The target is a cytoplasmic protein.

Target sequence: MLEIFKKLIGDKKEYRMMMARVAALSEDYQFVFKKIQNYMWNFSTGNGMDMLHIQYELIDLFEAGAAEGRQVLDITGEDVASFADELVANAKTYVSKYREDLNESIMKKLRKK

Starting antibody Fv, with heavy (HC) and light (LC) chains each numbered sequentially: VH: QVQLQESGPGLVKPSETLSLTCTVSGFSLSSIYLHWVRQAPGKGLEWLGVINSNGVRKYNTPFTSRLTISVDTSKNQFSLKLSSVTAADTAVYYCARKTYDNTFHWGQGTLVTVSS VL: EIVLTQSPDFQSVTPKEKVTITCRASQSVLSLLHWYQQKPDQSPKLLIKVANTLESGIPSRFSGSGSGTDFTLTINSLEAEDAATYYCQQGSLLSATFGQGTKLEIK

In silico complex, binder last:
Amino acid sequence: MLEIFKKLIGDKKEYRMMMARVAALSEDYQFVFKKIQNYMWNFSTGNGMDMLHIQYELIDLFEAGAAEGRQVLDITGEDVASFADELVANAKTYVSKYREDLNESIMKKLRKK
Amino acid sequence: QVQLQESGPGLVKPSETLSLTCTVSGFSLSSIYLHWVRQAPGKGLEWLGVINSNGVRKYNTPFTSRLTISVDTSKNQFSLKLSSVTAADTAVYYCARKTYDNTFHWGQGTLVTVSS
Amino acid sequence: EIVLTQSPDFQSVTPKEKVTITCRASQSVLSLLHWYQQKPDQSPKLLIKVANTLESGIPSRFSGSGSGTDFTLTINSLEAEDAATYYCQQGSLLSATFGQGTKLEIK
């Protein structure tokens, strides 16, 4: 996860700033964030853009909850895996989009073949 | 298929509280991210805030002191309250659901006029 | 906070001509930039999603391009029915930002 994220952003400073947002959260938030991140990594086989998007969305959700004094499980629910799966499902739509764009651009040029 | 219906009074007096409800039908039990957007006559779209099904919310900065967004999951209803309104708050108010591809599915909007 | 700046604010155009509207983001939004058309007394209507994908039912004279910070909506061979205000939009699950809008009128 960490290595792919650094490669996609290309800026180690931006990555550190992003992870500094996580580090500013309480220990329970940080623990759950890292567990979700590792969970998603185990099932990630595709485009790293969906993983980047998911990381930003997850941080936004945790920051919003923390700002209101909510506990991390109030944000995720007790079934944290289902919460993570919904974030992944939300990201898969634009991954399918990149696949469709690839096929369409090739067929547009080569369709008479 | 998801439908969004805004409802509330069309006229609100200055200094009072504007209250609107958005009723969502036809959606699955997945988390919904319900946004509120307004548009003053002849002006652009202005994002107000968001709430999800679990009550996680965020407000646009200028509205943090006057805006309350809430959800009643048992009724599939989302609510907006804007306190201490003035004529500048006259607008069409939309509720809009964030879709999986990061776009909005919009309600039809409801005009709220702030006038004595 | 991400600011979206559209250009131009207003354009009066002749039917059948090509129209280009731009949207610039103050920082990268990857490809998560969308275009809406709004006619008077109507809700915004999605035209282009994820920078360049035409929404179902939208005429093929509409197209989108760009990534990162610079995006373009193109209307090829303008029709009278395309007189409307156009908005770009970006956001996350917990945010949204709209461009200020571009009003197109037909000469």
């Amino acid at each position: 996860m960490l290595e792919i994220f650094k490669k996609l952003i290309g800026d180690k400073k931006e990555y550190r700033m992003m992870m500094a947002r996580v580090a500013a959260l309480s220990e329970d938030y940080q623990f759950v964030f890292k567990k979700i991140q590792n969970y998603m990594w185990n099932f990630s086989t595709g485009n790293g853009m969906d993983m980047l998007h998911i990381q930003y969305e997850l941080i936004d959700l945790f920051e919003a909850g923390a700002a209101e004094g909510r506990q991390v499980l109030d944000i995720t629910g007790e079934d944290v895996a289902s919460f993570a799966d919904e974030l992944v499902a939300n990201a898969k739509t634009y991954v399918s989009k990149y696949r469709e764009d690839l096929n369409e651009s090739i067929m547009k040029k080569l369709r008479k073949k | 298929q998801v439908q969004l219906q805004e409802s509330g009074p069309g006229l609100v007096k200055p200094s009072e509280t504007l209250s609107l409800t958005c009723t969502v039908s036809g959606f699955s039990l997945s988390s919904i991210y319900l946004h509120w957007v307004r548009q003053a006559p002849g002006k652009g779209l202005e994002w107000l805030g968001v709430i999800n099904s679990n009550g996680v919310r965020k407000y646009n900065t200028p509205f943090t002191s006057r805006l309350t967004i809430s959800v009643d999951t048992s009724k599939n209803q989302f609510s907006l309250k804007l306190s201490s309104v003035t004529a500048a708050d006259t607008a069409v108010y939309y509720c809009a659901r964030k879709t999986y591809d990061n776009t909005f599915h919009w309600g039809q909007g409801t005009l709220v006029t702030v006038s004595s | 906070e991400i600011v979206l700046t559209q250009s131009p604010d207003f354009q009066s155009v002749t039917p059948k001509e090509k129209v280009t509207i731009t949207c610039r983001a103050s920082q990268s939004v990857l490809s998560l930039l969308h275009w809406y058309q709004q006619k008077p007394d109507q809700s915004p209507k999605l035209l282009i999603k994820v920078a360049n994908t035409l929404e179902s039912g939208i005429p093929s004279r509409f197209s989108g391009s760009g990534s990162g910070t610079d995006f373009t909506l193109t209307i090829n061979s303008l029709e009278a029915e395309d007189a409307a205000t156009y908005y770009c939009q970006q956001g996350s699950l917990l945010s949204a930002t709209f461009g200020q809008g571009t009003k197109l009128e037909i000469k």

Every statement about binding rests on a computed assessment of a predicted structure, and nothing is measured.

## Design 1

HC N54H is paired with LC S92G. HC N54 hydrogen-bonds to the backbone of target I75 and, through its own backbone, to target R70, while LC S92 only grazes target E57 and D60. Predicted binding is much worse than for the starting design, which remains the reference, the best design so far. No reliable pose emerges, but histidine may fit poorly where asparagine meets the target backbone.

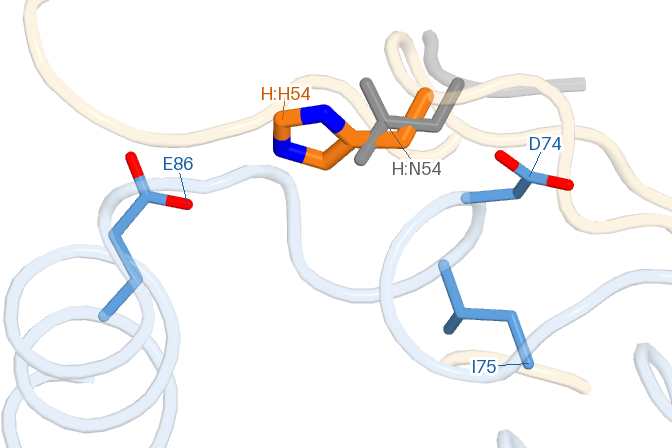
HC N54H near target D74, I75 and E86, with the old side chain gray, the new one orange and target residues blue. Dashes in these pictures mark polar contacts in a single prediction; only those that persist from model to model count as bonds in the text.

## Design 2

HC Y33D/Y100L replaces two tyrosines that rest against target L61 and N90, respectively. This design is predicted to underperform the reference by a wide margin. Its placement is uncertain. Losing both rings, and putting a charge beside a hydrophobic leucine, probably undermines the packing.

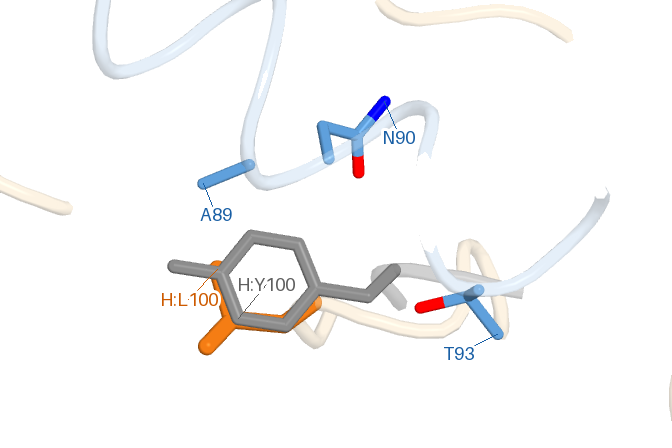
HC Y100L with target A89, N90 and T93.

## Design 3

HC N52F/R57K accompanies LC T53E. HC N52 lightly touches target L61, HC R57 forms a salt bridge with target E68, and LC T53 hydrogen-bonds to target K97. Adding these substitutions should make binding far weaker. The new contacts are unresolved. Lysine keeps the charge but may not reproduce arginine's geometry, and phenylalanine may crowd its site.

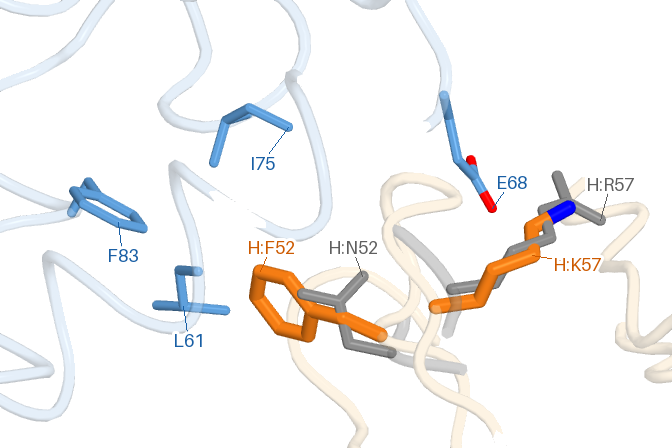
HC N52F/R57K among target L61, E68, I75 and F83.

## Design 4

HC N54S and LC S31L replace the asparagine bonded to target R70 and I75 and a serine that just reaches target Y98. The binder bearing them falls far below the reference in predicted binding and has no dependable pose. Serine is polar but may be too short to preserve the bond to the target backbone.

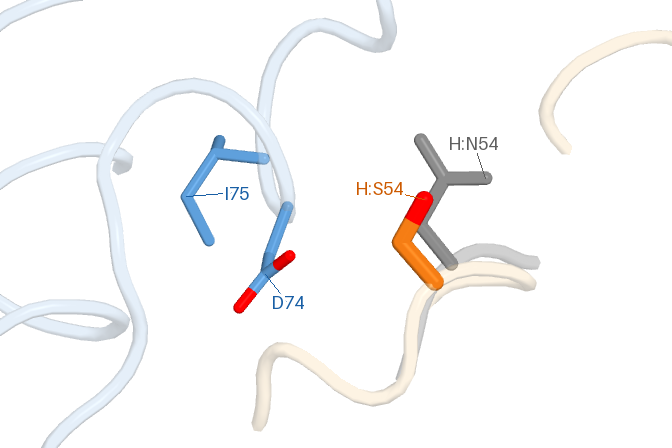
HC N54S beside target D74 and I75.

## Design 5

HC S30N joins LC L30I/L93K. HC S30 skims target E86, LC L30 lies against target M49, and LC L93 meets target E57 through packing and a backbone hydrogen bond. The expected consequence for complex formation is a large loss. No binding mode is clear. Lysine might seem suited to a glutamate, but leucine's nonpolar bulk may matter more here.

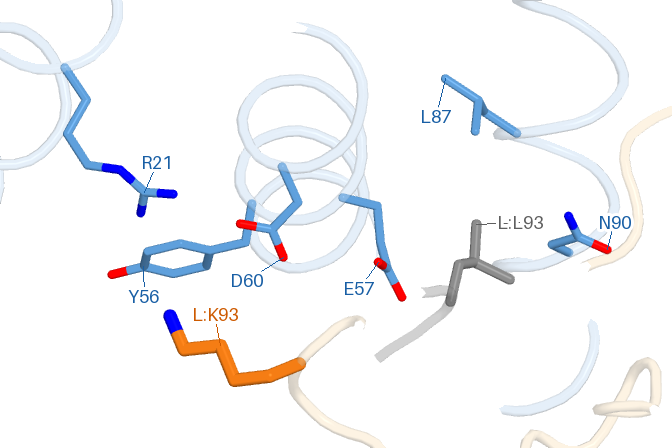
LC L93K, overlaid on the reference pose, near target Y56, E57, D60 and N90.

## Design 6

HC Y100L and LC L93K alter the residues packed against target N90 and E57, respectively. The computed verdict is much poorer binding, without a trustworthy pose. Both substitutions have appeared with other partners and similar results, which suggests that the original packing matters, although neither is tested alone.

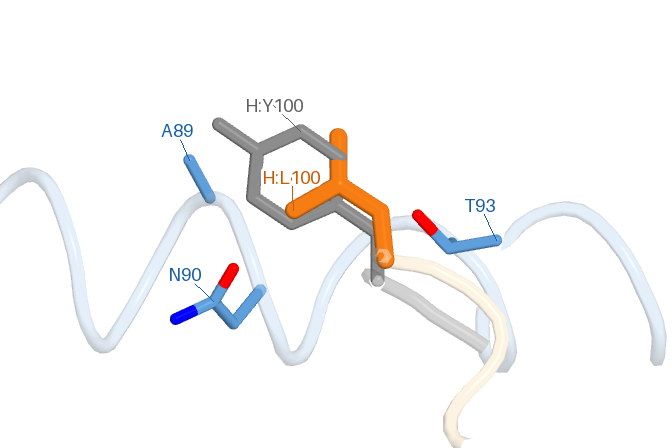
HC Y100L, superposed on the reference pose, with target A89, N90 and T93.

## Design 7

HC S31G/N54D comes with LC S31K. HC S31 and LC S31 make marginal contact with target E86 and Y98, respectively, and HC N54 bonds to target R70 and I75. This binder trails the reference badly in modelled binding. Its contacts cannot be assigned, but aspartate lacks asparagine's side-chain hydrogen-bond donor and would bring negative charge near target D74.

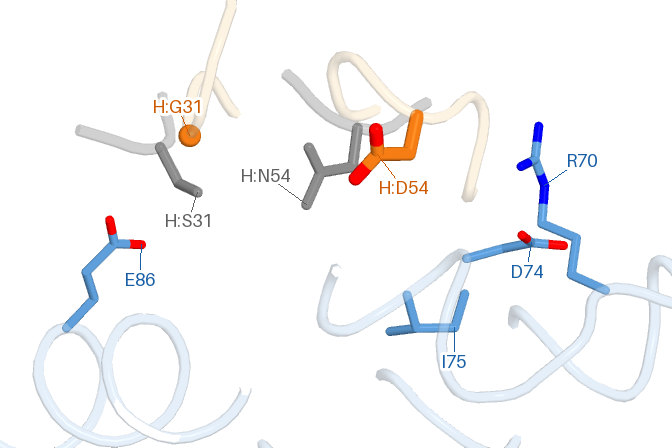
HC S31G/N54D with target R70, D74, I75 and E86.

## Design 8

HC N52R/N54I changes one asparagine at the edge of target L61 and another bonded to target R70 and I75. The pair should weaken binding, though less severely than the preceding designs. The pose is again uncertain. Isoleucine's side chain cannot hydrogen-bond, and the result is consistent with a preference for the amide at HC 54.

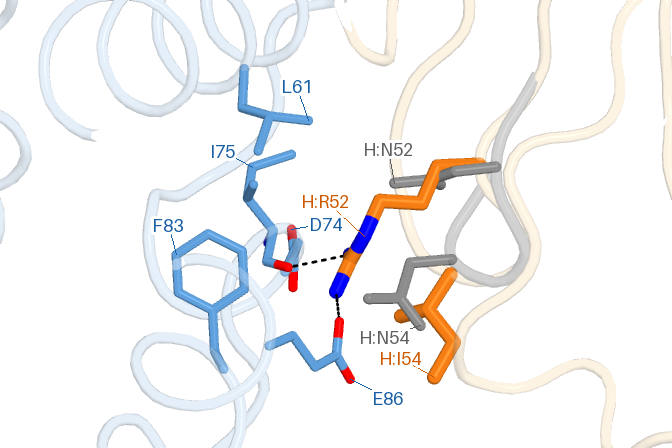
HC N52R/N54I near target L61, D74, I75 and F83.

## Design 9

HC V56M and LC L93Y replace a valine resting on target I75 and the leucine against target E57. The resulting binder is predicted to perform far worse than the reference. It cannot be placed reliably, but both new side chains are larger and may overfill sites suited to compact aliphatic residues.

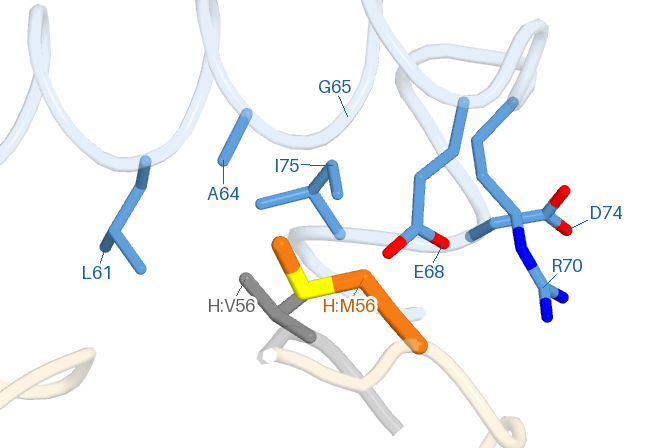
HC V56M among target L61, A64, G65, E68 and I75.

## Design 10

HC S31L is combined with LC L32S. HC S31 scarcely contacts target E86, whereas LC L32 packs against target Y94. The predicted effect on complex formation is a gain, and both substitutions pass into the new reference.

HC L31 now packs against target F83, and LC S32 hydrogen-bonds to target Y94. Elsewhere, HC N102 and the backbone of HC Y100 gain hydrogen bonds to target N90, HC Y100 reaches target A89, and LC T53 loses its bond to target K97. Covering the phenylalanine with leucine plausibly helps, but the two substitutions cannot be credited separately.

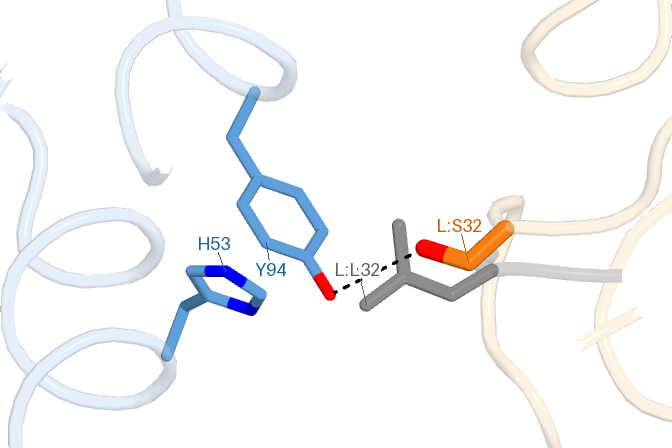
LC L32S beside target H53 and Y94.

## Design 11

HC L31Y and LC L93K replace the leucine on target F83 and the leucine now contacting target E57 and N90. Modelled binding worsens sharply, leaving no credible pose. Tyrosine may be too bulky at HC 31, but LC L93K, present in two earlier losses, could be responsible by itself.

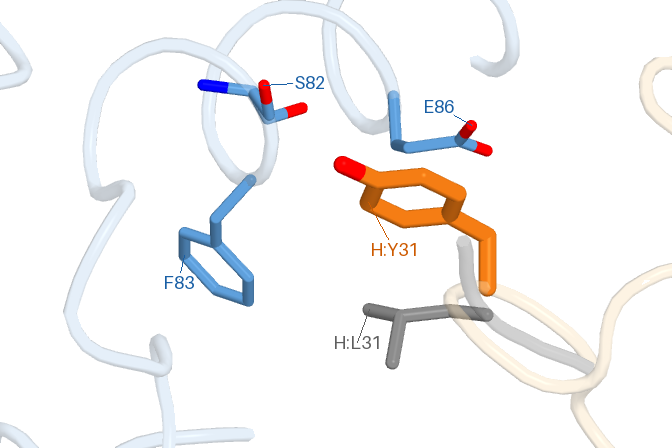
HC L31Y, laid onto the reference pose, with target S82, F83 and E86.

## Design 12

HC L29Y/D101R is paired with LC S32F. HC L29 brushes target E86, HC D101 lies against target T93, and LC S32 hydrogen-bonds to target Y94. This design outperforms the reference in predicted binding and replaces it, carrying all three substitutions forward.

HC R101 hydrogen-bonds through its backbone to target N90, packs against target K92, and bonds to that lysine's backbone and to target S96. LC F32 rests on target H53, while HC Y29 remains peripheral. The backbone bond from HC Y100 to target N90 is lost, as is packing between LC V50 and target K97. Arginine's reach and hydrogen-bond donors offer a likely explanation, though the phenylalanine may contribute.

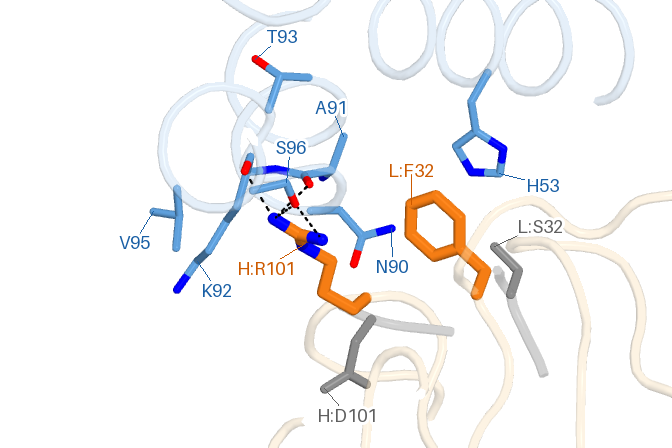
HC D101R and LC S32F with target H53, N90, K92, T93 and S96.

## Design 13

HC Y100E/N102L replaces a tyrosine now only loosely touching target N90 and K92 and an asparagine hydrogen-bonded to target E57 and N90. These substitutions should make binding much weaker.

HC E100 packs against target N90 and T93, and HC L31 gains contact with target E86, but HC L102 merely grazes target H53, E57 and Y94. HC R101 also loses its hydrogen bonds to target N90 and K92. The added packing apparently cannot compensate for the disrupted polar network.

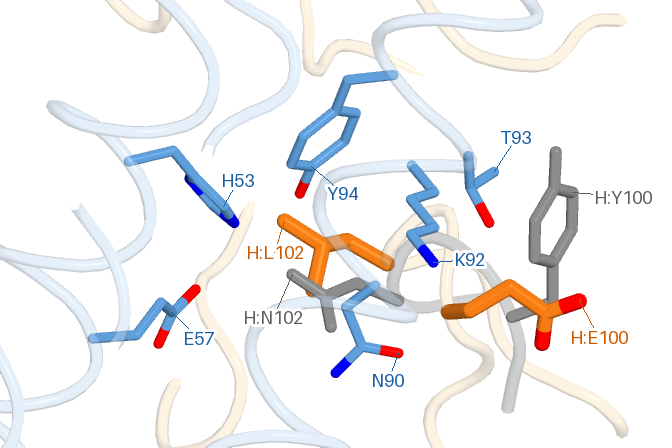
HC Y100E/N102L near target H53, E57, N90, T93 and Y94.

## Design 14

HC Y33R/R57Y accompanies LC S92A. HC Y33 covers target L61, HC R57 pairs with target E68, and LC S92 sits at the margin of target E57 and D60. The binder bearing these substitutions is predicted to fall well short of the reference. No pose is convincing, but plausible costs include removing the salt bridge and placing a charge against leucine.

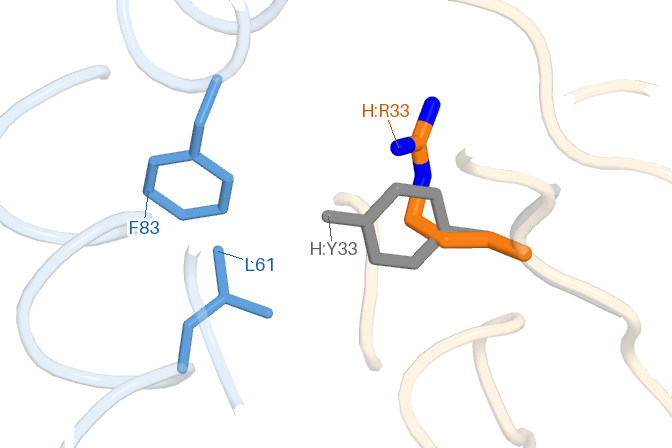
HC Y33R, overlaid on the reference pose, beside target L61 and F83.

## Design 15

HC G55P/R57Y changes a glycine in slight contact with target E68 and R70, along with the arginine paired with target E68. The computed consequence for complex formation is a large loss, and the binder's position is unresolved. Tyrosine cannot form the salt bridge, and proline may distort the loop that carries HC N54 and V56.

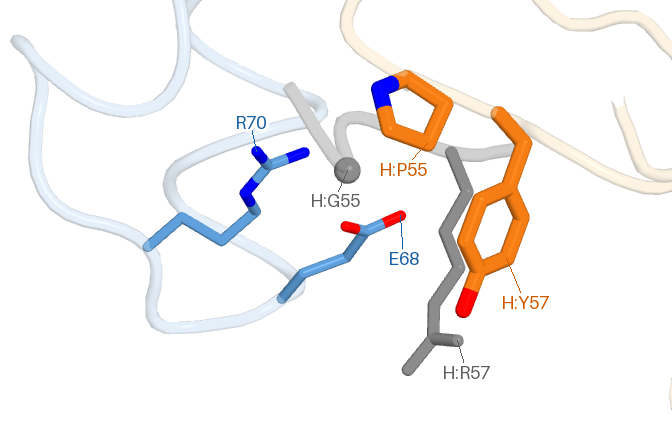
HC G55P/R57Y with target E68 and R70.

## Design 16

HC S30A/R57M replaces a serine now packed against target E86 and the arginine bridging to target E68. The prediction is greatly worsened binding.

HC A30 keeps the serine's contact, whereas HC M57 hardly reaches target E68. A new salt bridge between HC R101 and target D50 does not rescue the design. The lost arginine is the likelier cause, in keeping with the designs carrying lysine or tyrosine there.

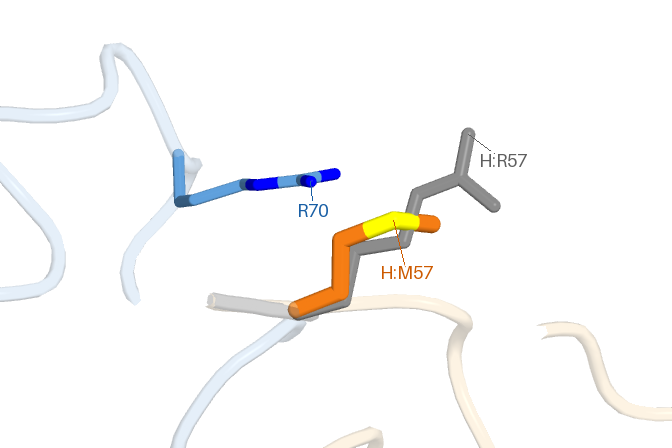
HC R57M near target R70, with the reference binder laid onto the new pose.

## Design 17

LC F32S/S92T replaces the phenylalanine resting on target H53 and the serine bordering target E57 and D60. This binder surpasses the reference in predicted binding, and both substitutions are retained.

LC S32 has no persistent target contact, and LC T92 remains as marginal as the serine was. HC Y100 gains a hydrogen bond to the backbone of target K92. The contacts at the substituted positions do not explain the gain, which may be indirect.

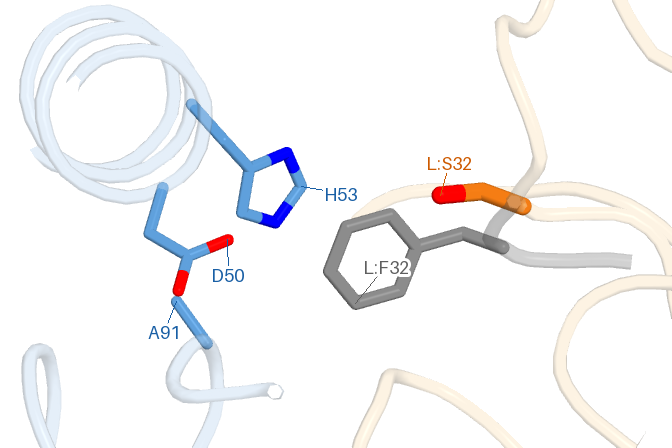
LC F32S with target D50, H53 and A91.

## Overall comparison

Design 17 ranks highest and is predicted to bind far better than the start, from which it differs by HC L29Y/S31L/D101R and LC L32S/S92T.

Final sequence: VH: QVQLQESGPGLVKPSETLSLTCTVSGFSYSLIYLHWVRQAPGKGLEWLGVINSNGVRKYNTPFTSRLTISVDTSKNQFSLKLSSVTAADTAVYYCARKTYRNTFHWGQGTLVTVSS VL: EIVLTQSPDFQSVTPKEKVTITCRASQSVLSSLHWYQQKPDQSPKLLIKVANTLESGIPSRFSGSGSGTDFTLTINSLEAEDAATYYCQQGTLLSATFGQGTKLEIK

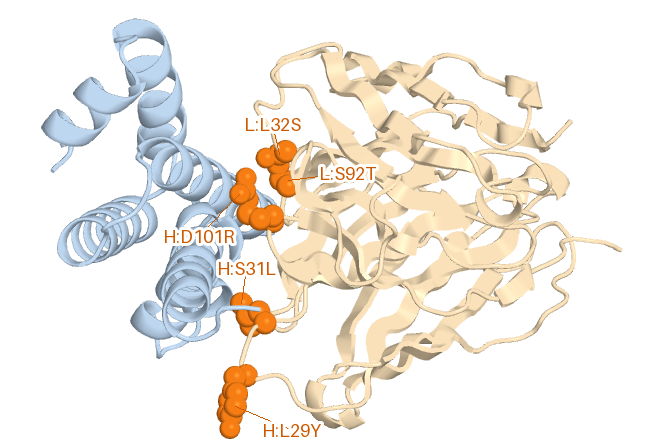
The final complex, with the target pale blue, the binder pale orange and side chains that differ from the start as orange spheres.

Because every design changes several residues, preferences at single positions are inferred. The predictions favor nonpolar packing from HC L31 on target F83, HC Y33 on target L61 and HC V56 on target I75. Leucines extend this surface, with LC L30 on target M49, LC L93 on target E57 and LC L94 on target D60 and L61.

They also favor specific polar partners: asparagine at HC 54 for the backbone of target I75, and arginine at HC 57 for target E68, with a flexible glycine at HC 55. HC Y100, R101 and N102 supply packing and hydrogen bonds around target N90 to K92, and the asparagine also reaches target E57. LC 32 appears permissive, since both serine and phenylalanine occur in improved designs.

The predictions disfavor charged residues at HC 33, lysine or tyrosine at LC 93, loss of the ring at HC 100, and every tested replacement of HC N54, R57 or N102. The favored designs keep those residues while adding a leucine at HC 31 and a long, hydrogen-bond-donating side chain at HC 101.